# Shaping an antibody interface against YgiN

The target is the quinol monooxygenase YgiN from Sphingobium, possibly a single domain of it. The binder, an antibody Fv, meets a largely helical surface where exposed hydrophobic side chains lie among charged ones.

Target sequence: MMLTILVTMTVKAEDADEFEAALNALIPLLRKTEPETLRFDCYRVARQDGVYRLLEAYTSREALDFHINNPATEAQRATFKRLLSGPTEVLTLTPLGGK

Starting design: VH: QVQLQQSGPGLVKPSQTLSLTCGISGDSISTSAAWWNWLRQSPSRGLEWLGRTYVPLRRINDYAVSMKSRITINPDTSRNQFSLQLNSVTPEDTAVYYCARSTITIEDWGGPYFDVWGRGTLVTVSS VL: QSVLTQPPSASGTPGQRVTISCSGSSSNIGDFDVNWYQQVPGKPPKLLIYYDDDRPSGVSDRFSGSKSGTSASLAISGLQSEDEADYYCEAWDSSLSGSVFGGGTKLTVL

Modelled complex:
Amino acid sequence: MMLTILVTMTVKAEDADEFEAALNALIPLLRKTEPETLRFDCYRVARQDGVYRLLEAYTSREALDFHINNPATEAQRATFKRLLSGPTEVLTLTPLGGK
Amino acid sequence: QVQLQQSGPGLVKPSQTLSLTCGISGDSISTSAAWWNWLRQSPSRGLEWLGRTYVPLRRINDYAVSMKSRITINPDTSRNQFSLQLNSVTPEDTAVYYCARSTITIEDWGGPYFDVWGRGTLVTVSS
Amino acid sequence: QSVLTQPPSASGTPGQRVTISCSGSSSNIGDFDVNWYQQVPGKPPKLLIYYDDDRPSGVSDRFSGSKSGTSASLAISGLQSEDEADYYCEAWDSSLSGSVFGGGTKLTVL
């Protein structure tokens, strides 16, 4: 069953540049190694330095599990873990449609 | 509860292939979001990670750099087990071999940790 | 030589607090969580602490973990004779692309 999630990651404002660099390095790795990751859209929240939201979509639960375990992205995931100032928040979404 | 049952010969001659099998009960190698690992322990080298396999969606095998030329780990989804083959063994490969499960979760972003271990199999490499 | 450095032995008397150190580098403990394992002679390692300071279900809160920089520590409070075992730290290492272990610490309860 296809999964759509909204992920919120928060880092200290002084770490924002390093976090964004890791995020920008991650995206082409996902494109190369994760065809089952259908969407990985990253946003900086306006006027909230260090707050990011990611809209992600996967073909299945197994695709999300692979994303978490993908060796190709290990270095970037380690950087995220080090810079996060609190736990990652995850909301599962039901798509209602779009244009 | 998850349990790992190891089997295989305890004596192997130099230059031959060491072969071990780890059976899984209480979990599924085909569907679990988990890595299935082989490790070993000897007095001279301590605990060493040898490699791992991941099965769901896209199979991945990762091997320690020091072992990469000699090691193969194979899942067998029909028997719910996975195997270790280590080629061209020498007496320095004498150790207790363990299988173990490891996992990572999205909420924690942490590295892997070995939460379930087999009982170990002593393999002696000797003429 | 183990990649992570632990003291080879530690000791204490019942009721005391004992700490076991684990020293690594930026490629392992500096970037990745530290896990700890207890090994009673003749048995496999058993997970004691994961993600630096989390305890699995069934592990006493007398065991606690901490990390600072490239070093980690396991603390055992209210020491009991059953705590006599070998203790290993472990972390992923990015330069070796695999898990690395400390050499182990033999804890003796006097």

All structures and outcomes here are computed predictions, untested by experiment. Numbering runs sequentially along each chain. Binder residues are marked heavy or light, and unmarked residues belong to the target.

At the outset, CDR-H2 covers F66 and pairs with E36, CDR-H1 meets D65 and N69, and CDR-H3 reaches from I68 to T88. The light chain lies along the stretch from E74 to R82. Each round is compared with the baseline, the best design so far.

## Around N69 and F66

Round 1 makes heavy I104S with light F32K and scores far below the baseline. Heavy I104, in CDR-H3, grazes I68, N69 and R77, while light F32, in CDR-L1, rests on A78. The variant has no reliable placement on the target. Both substitutions trade hydrophobic surface for polarity, and either could be responsible.

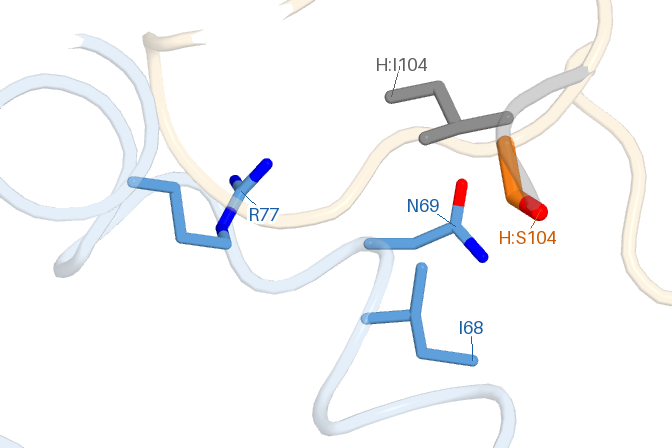
Heavy I104S overlaid on the baseline pose, with the old side chain gray, the new one orange, and target I68, N69 and R77 blue. Dashes in these pictures mark polar contacts in a single prediction; the discussion ignores those that don't recur across predictions.

In round 2, heavy W35F/I60T with light D33Y also scores far below. Heavy W35, in CDR-H1, hydrogen-bonds to N69, heavy I60 lies against F66 and P71, and light D33 forms a salt bridge with K81. Phenylalanine cannot donate that bond, threonine offers less nonpolar surface, and tyrosine lacks the charge. No dependable pose emerges, and the possible costs cannot be separated.

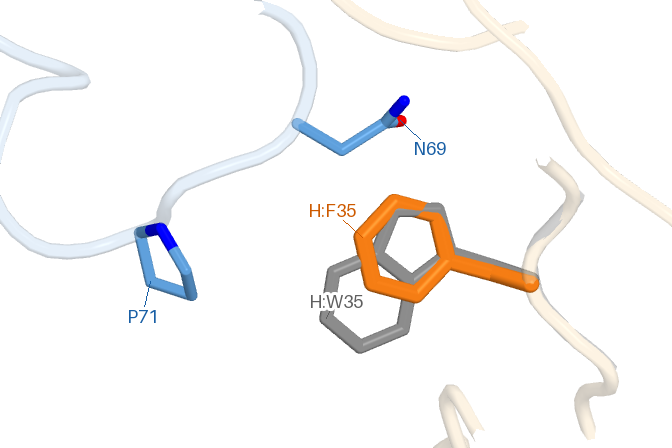
Heavy W35F overlaid on the baseline pose beside N69 and P71.

Heavy Y54N, alone in round 3, scores far below the baseline, which remains the starting design. This CDR-H2 tyrosine presses against F66 and N69, and with asparagine the docking becomes uncertain. A small amide probably cannot replace the ring's broad packing face.

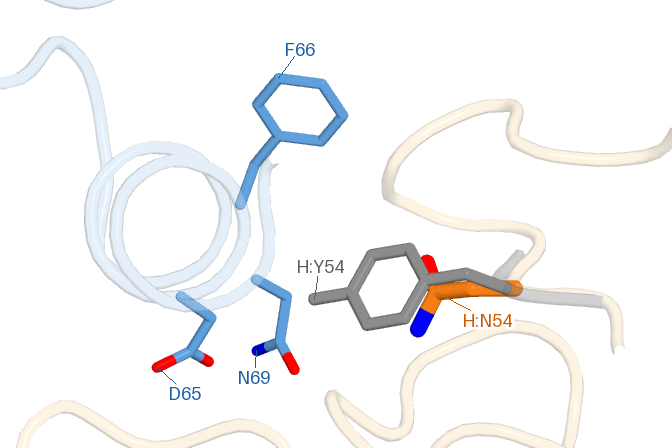
Heavy Y54N overlaid on the baseline pose near D65, F66 and N69.

## CDR-H3 and CDR-H2

Round 4 introduces heavy G111S, which scores above the baseline and is carried forward. Neither residue makes steady contact with the target. Nearby in CDR-H3, heavy I106 gains L64 and heavy W109 gains M9, while light D31 loses its salt bridge to R82. Serine is less flexible than glycine, so it may help by adjusting the loop's shape.

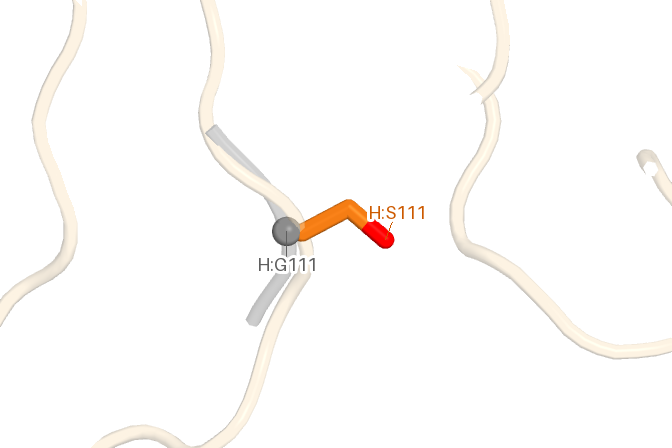
Heavy G111S, with no target residue close enough to draw.

With heavy R58L, round 5 scores far below the new baseline. The CDR-H2 arginine pairs with E36 and leans on F66. Leucine keeps hydrophobic character, yet the variant cannot be placed with confidence, suggesting that arginine's charge or reach matters.

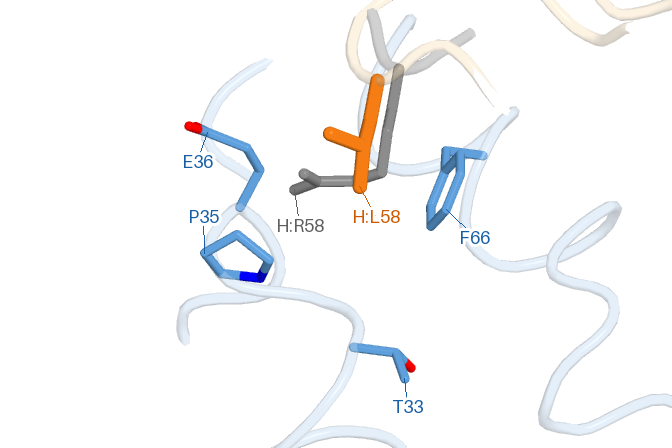
Heavy R58L with T33, P35, E36 and F66.

Round 6 combines heavy I60E/G110Y and scores far below. Heavy I60 covers F66 and P71, and heavy G110 just brushes K81. The variant's pose is unresolved. A carboxylate probably suits that nonpolar patch poorly, and tyrosine could crowd CDR-H3, but neither effect is isolated.

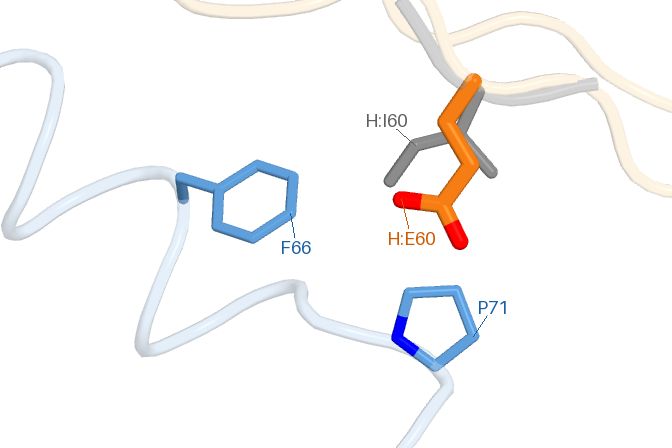
Heavy I60E overlaid on the baseline pose against F66 and P71.

## The CDR-H3 tip and the light chain

Heavy W109F, in round 7, scores about level with the baseline and is not kept. Both rings nestle among M9, R77, F80, K81 and L84. Phenylalanine replaces the hydrogen bond to T88 with packing, and light D31 regains its salt bridge to R82. Aromatic packing seems to matter more here than the indole's hydrogen bond.

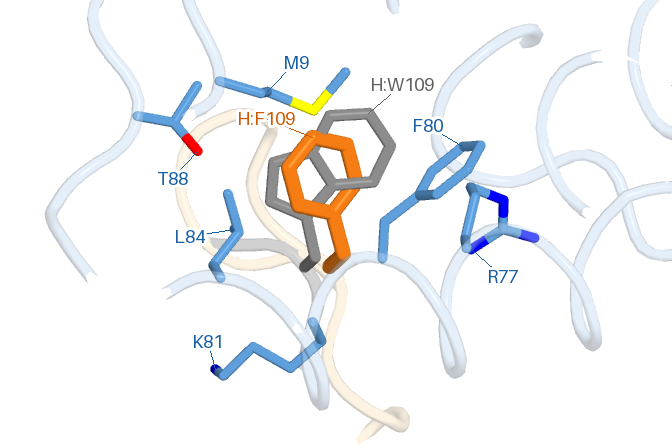
Heavy W109F among M9, R77, F80, K81, L84 and T88.

Round 8 joins heavy W109F to light D31T/W92L and scores above the baseline, so all three are kept. The phenylalanine packs as in round 7. Light position 31 still skims A78 but no longer R82, and light L92, in CDR-L3, only grazes E74, where tryptophan packed and hydrogen-bonded. Heavy R52 gains a salt bridge to E74, while heavy W35 loses its hydrogen bond to N69. Since heavy W109F alone is neutral, the light substitutions probably contribute, perhaps by giving the arginine access to E74.

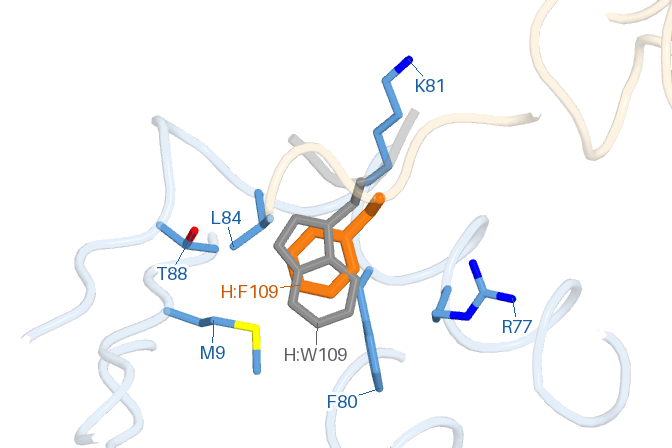
Heavy W109F in round 8, with M9, R77, F80, K81, L84 and T88.

In round 9, heavy I106P scores above the baseline and is adopted. Isoleucine packs against I68, whereas proline hardly reaches it, so the contacts do not explain the gain. Proline's restricted backbone may steady CDR-H3.

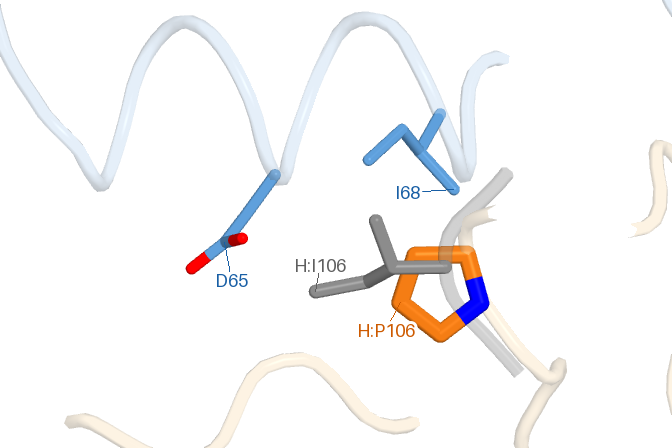
Heavy I106P beside D65 and I68.

## Across the site from F66 to K81

Heavy Y54T/R58I/I60N/E107L scores far below the baseline in round 10. The first three substitutions replace side chains surrounding F66 and remove the charge paired with E36. Heavy E107, in CDR-H3, has only a glancing contact with T88. No convincing pose results. Rounds 3 and 5 make the CDR-H2 changes the likelier cause, leaving the leucine's effect unknown.

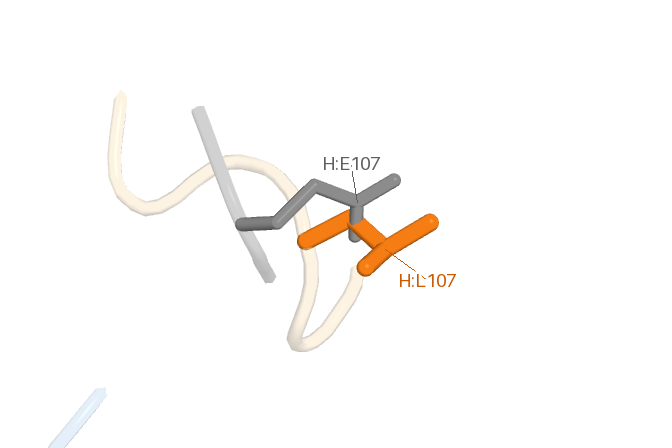
Heavy E107L overlaid on the baseline pose, with no target residue near enough to show.

Round 11 makes heavy G110T alone and scores far below. Glycine only skims R77 and K81, yet the threonine variant has no reliable docking. The loop may need glycine's small size or unusual backbone angles, which would also fit the tyrosine variant in round 6.

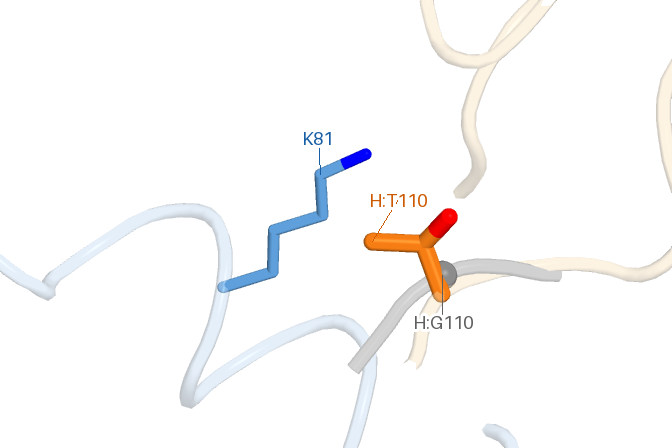
Heavy G110T overlaid on the baseline pose near K81.

For round 12, heavy Y54N comes with light T31V/D33E, and the design scores far below. In the baseline, heavy Y54 lies on F66 and N69, light T31 brushes A78, and light D33 pairs with K81. The variant's placement is uncertain. Heavy Y54N could account for this, given round 3, so little is learned about the light substitutions.

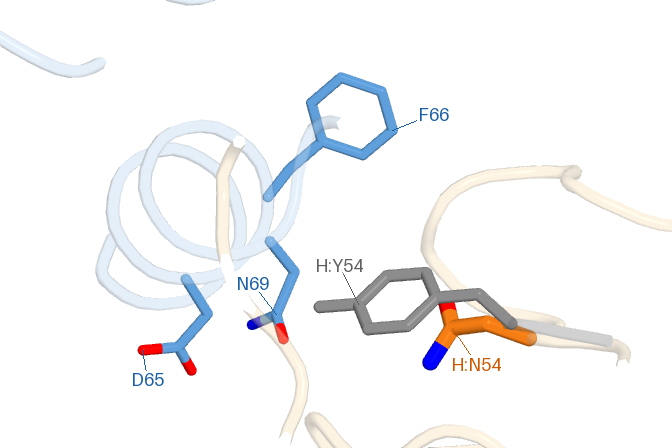
Heavy Y54N from round 12, overlaid on the baseline pose with D65, F66 and N69.

## Around E74 and the flank of CDR-H3

Round 13 pairs heavy D108S with light S99R and scores above the baseline, so both carry forward. Heavy position 108 grazes K81 before and after, and light position 99, in CDR-L3, has no steady target contact. Light F32 loses a contact with A75. None of this explains the gain, though both substitutions make the binder's net charge more positive.

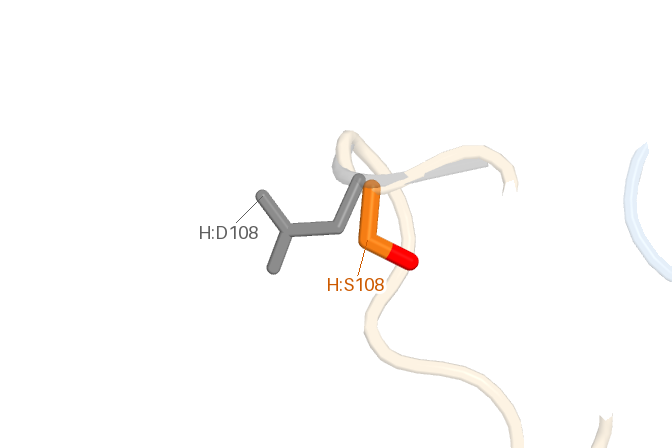
Heavy D108S, with no target residue within drawing range.

Heavy R52Y, in round 14, scores far below. This CDR-H2 arginine supplies the salt bridge to E74 that appears in round 8. Tyrosine cannot supply the charge, and the variant lacks a trustworthy pose, suggesting that the pairing supports the interface.

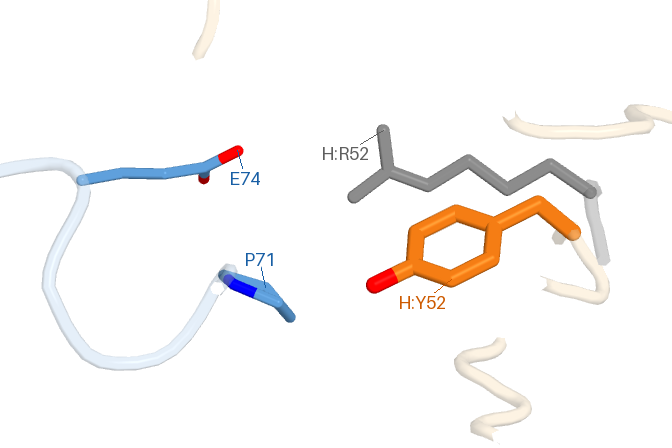
Heavy R52Y with P71 and E74.

Round 15 makes heavy R59Q/T103V/E107F with light D54E, scores above the baseline and replaces it. Where glutamate barely reaches T88, heavy F107 packs against I5, L64 and V90. The other substituted positions make no steady target contact before or after. Heavy L57 also gains packing with F66, and heavy F109 with T88. A ring covering a hydrophobic patch is a plausible explanation, but no variant isolates it.

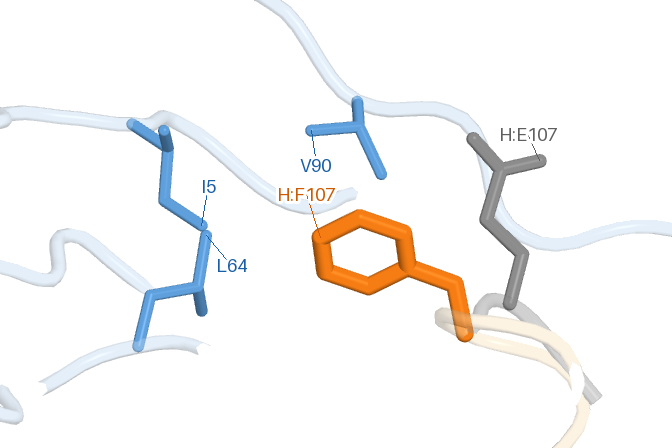
Heavy E107F against I5, L64 and V90.

## The whole interface

The round 15 design is the best overall and scores far above the start, with a confidently predicted interface. It carries heavy R59Q/T103V/I106P/E107F/D108S/W109F/G111S and light D31T/D54E/W92L/S99R.

Final design: VH: QVQLQQSGPGLVKPSQTLSLTCGISGDSISTSAAWWNWLRQSPSRGLEWLGRTYVPLRQINDYAVSMKSRITINPDTSRNQFSLQLNSVTPEDTAVYYCARSVITPFSFGSPYFDVWGRGTLVTVSS VL: QSVLTQPPSASGTPGQRVTISCSGSSSNIGTFDVNWYQQVPGKPPKLLIYYDDERPSGVSDRFSGSKSGTSASLAISGLQSEDEADYYCEALDSSLSGRVFGGGTKLTVL

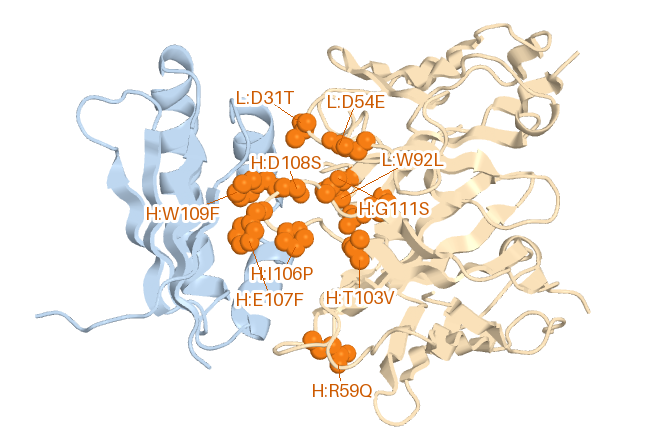
The final complex, with the target pale blue, the binder pale orange, and side chains that differ from the start as orange spheres.

The predictions favor hydrophobic cover around F66 and P71, supplied by an aromatic ring at heavy 54 and aliphatic side chains at heavy 57 and 60, with heavy W35 again hydrogen-bonding to N69. In CDR-H3 they favor a ring at heavy 109, either tryptophan or phenylalanine, and probably another at heavy 107 facing I5, L64 and V90. Complementary charges frame this packing: heavy R58 meets E36, heavy R52 meets E74 and, with less direct evidence, light D33 meets K81.

Positions with little contact matter too, and the predictions prefer proline at heavy 106, glycine at heavy 110 and serine at heavy 111. They argue against small polar residues at heavy 54, uncharged replacements at heavy 52 or 58, added bulk at heavy 110 and, more tentatively, polar side chains at heavy 60.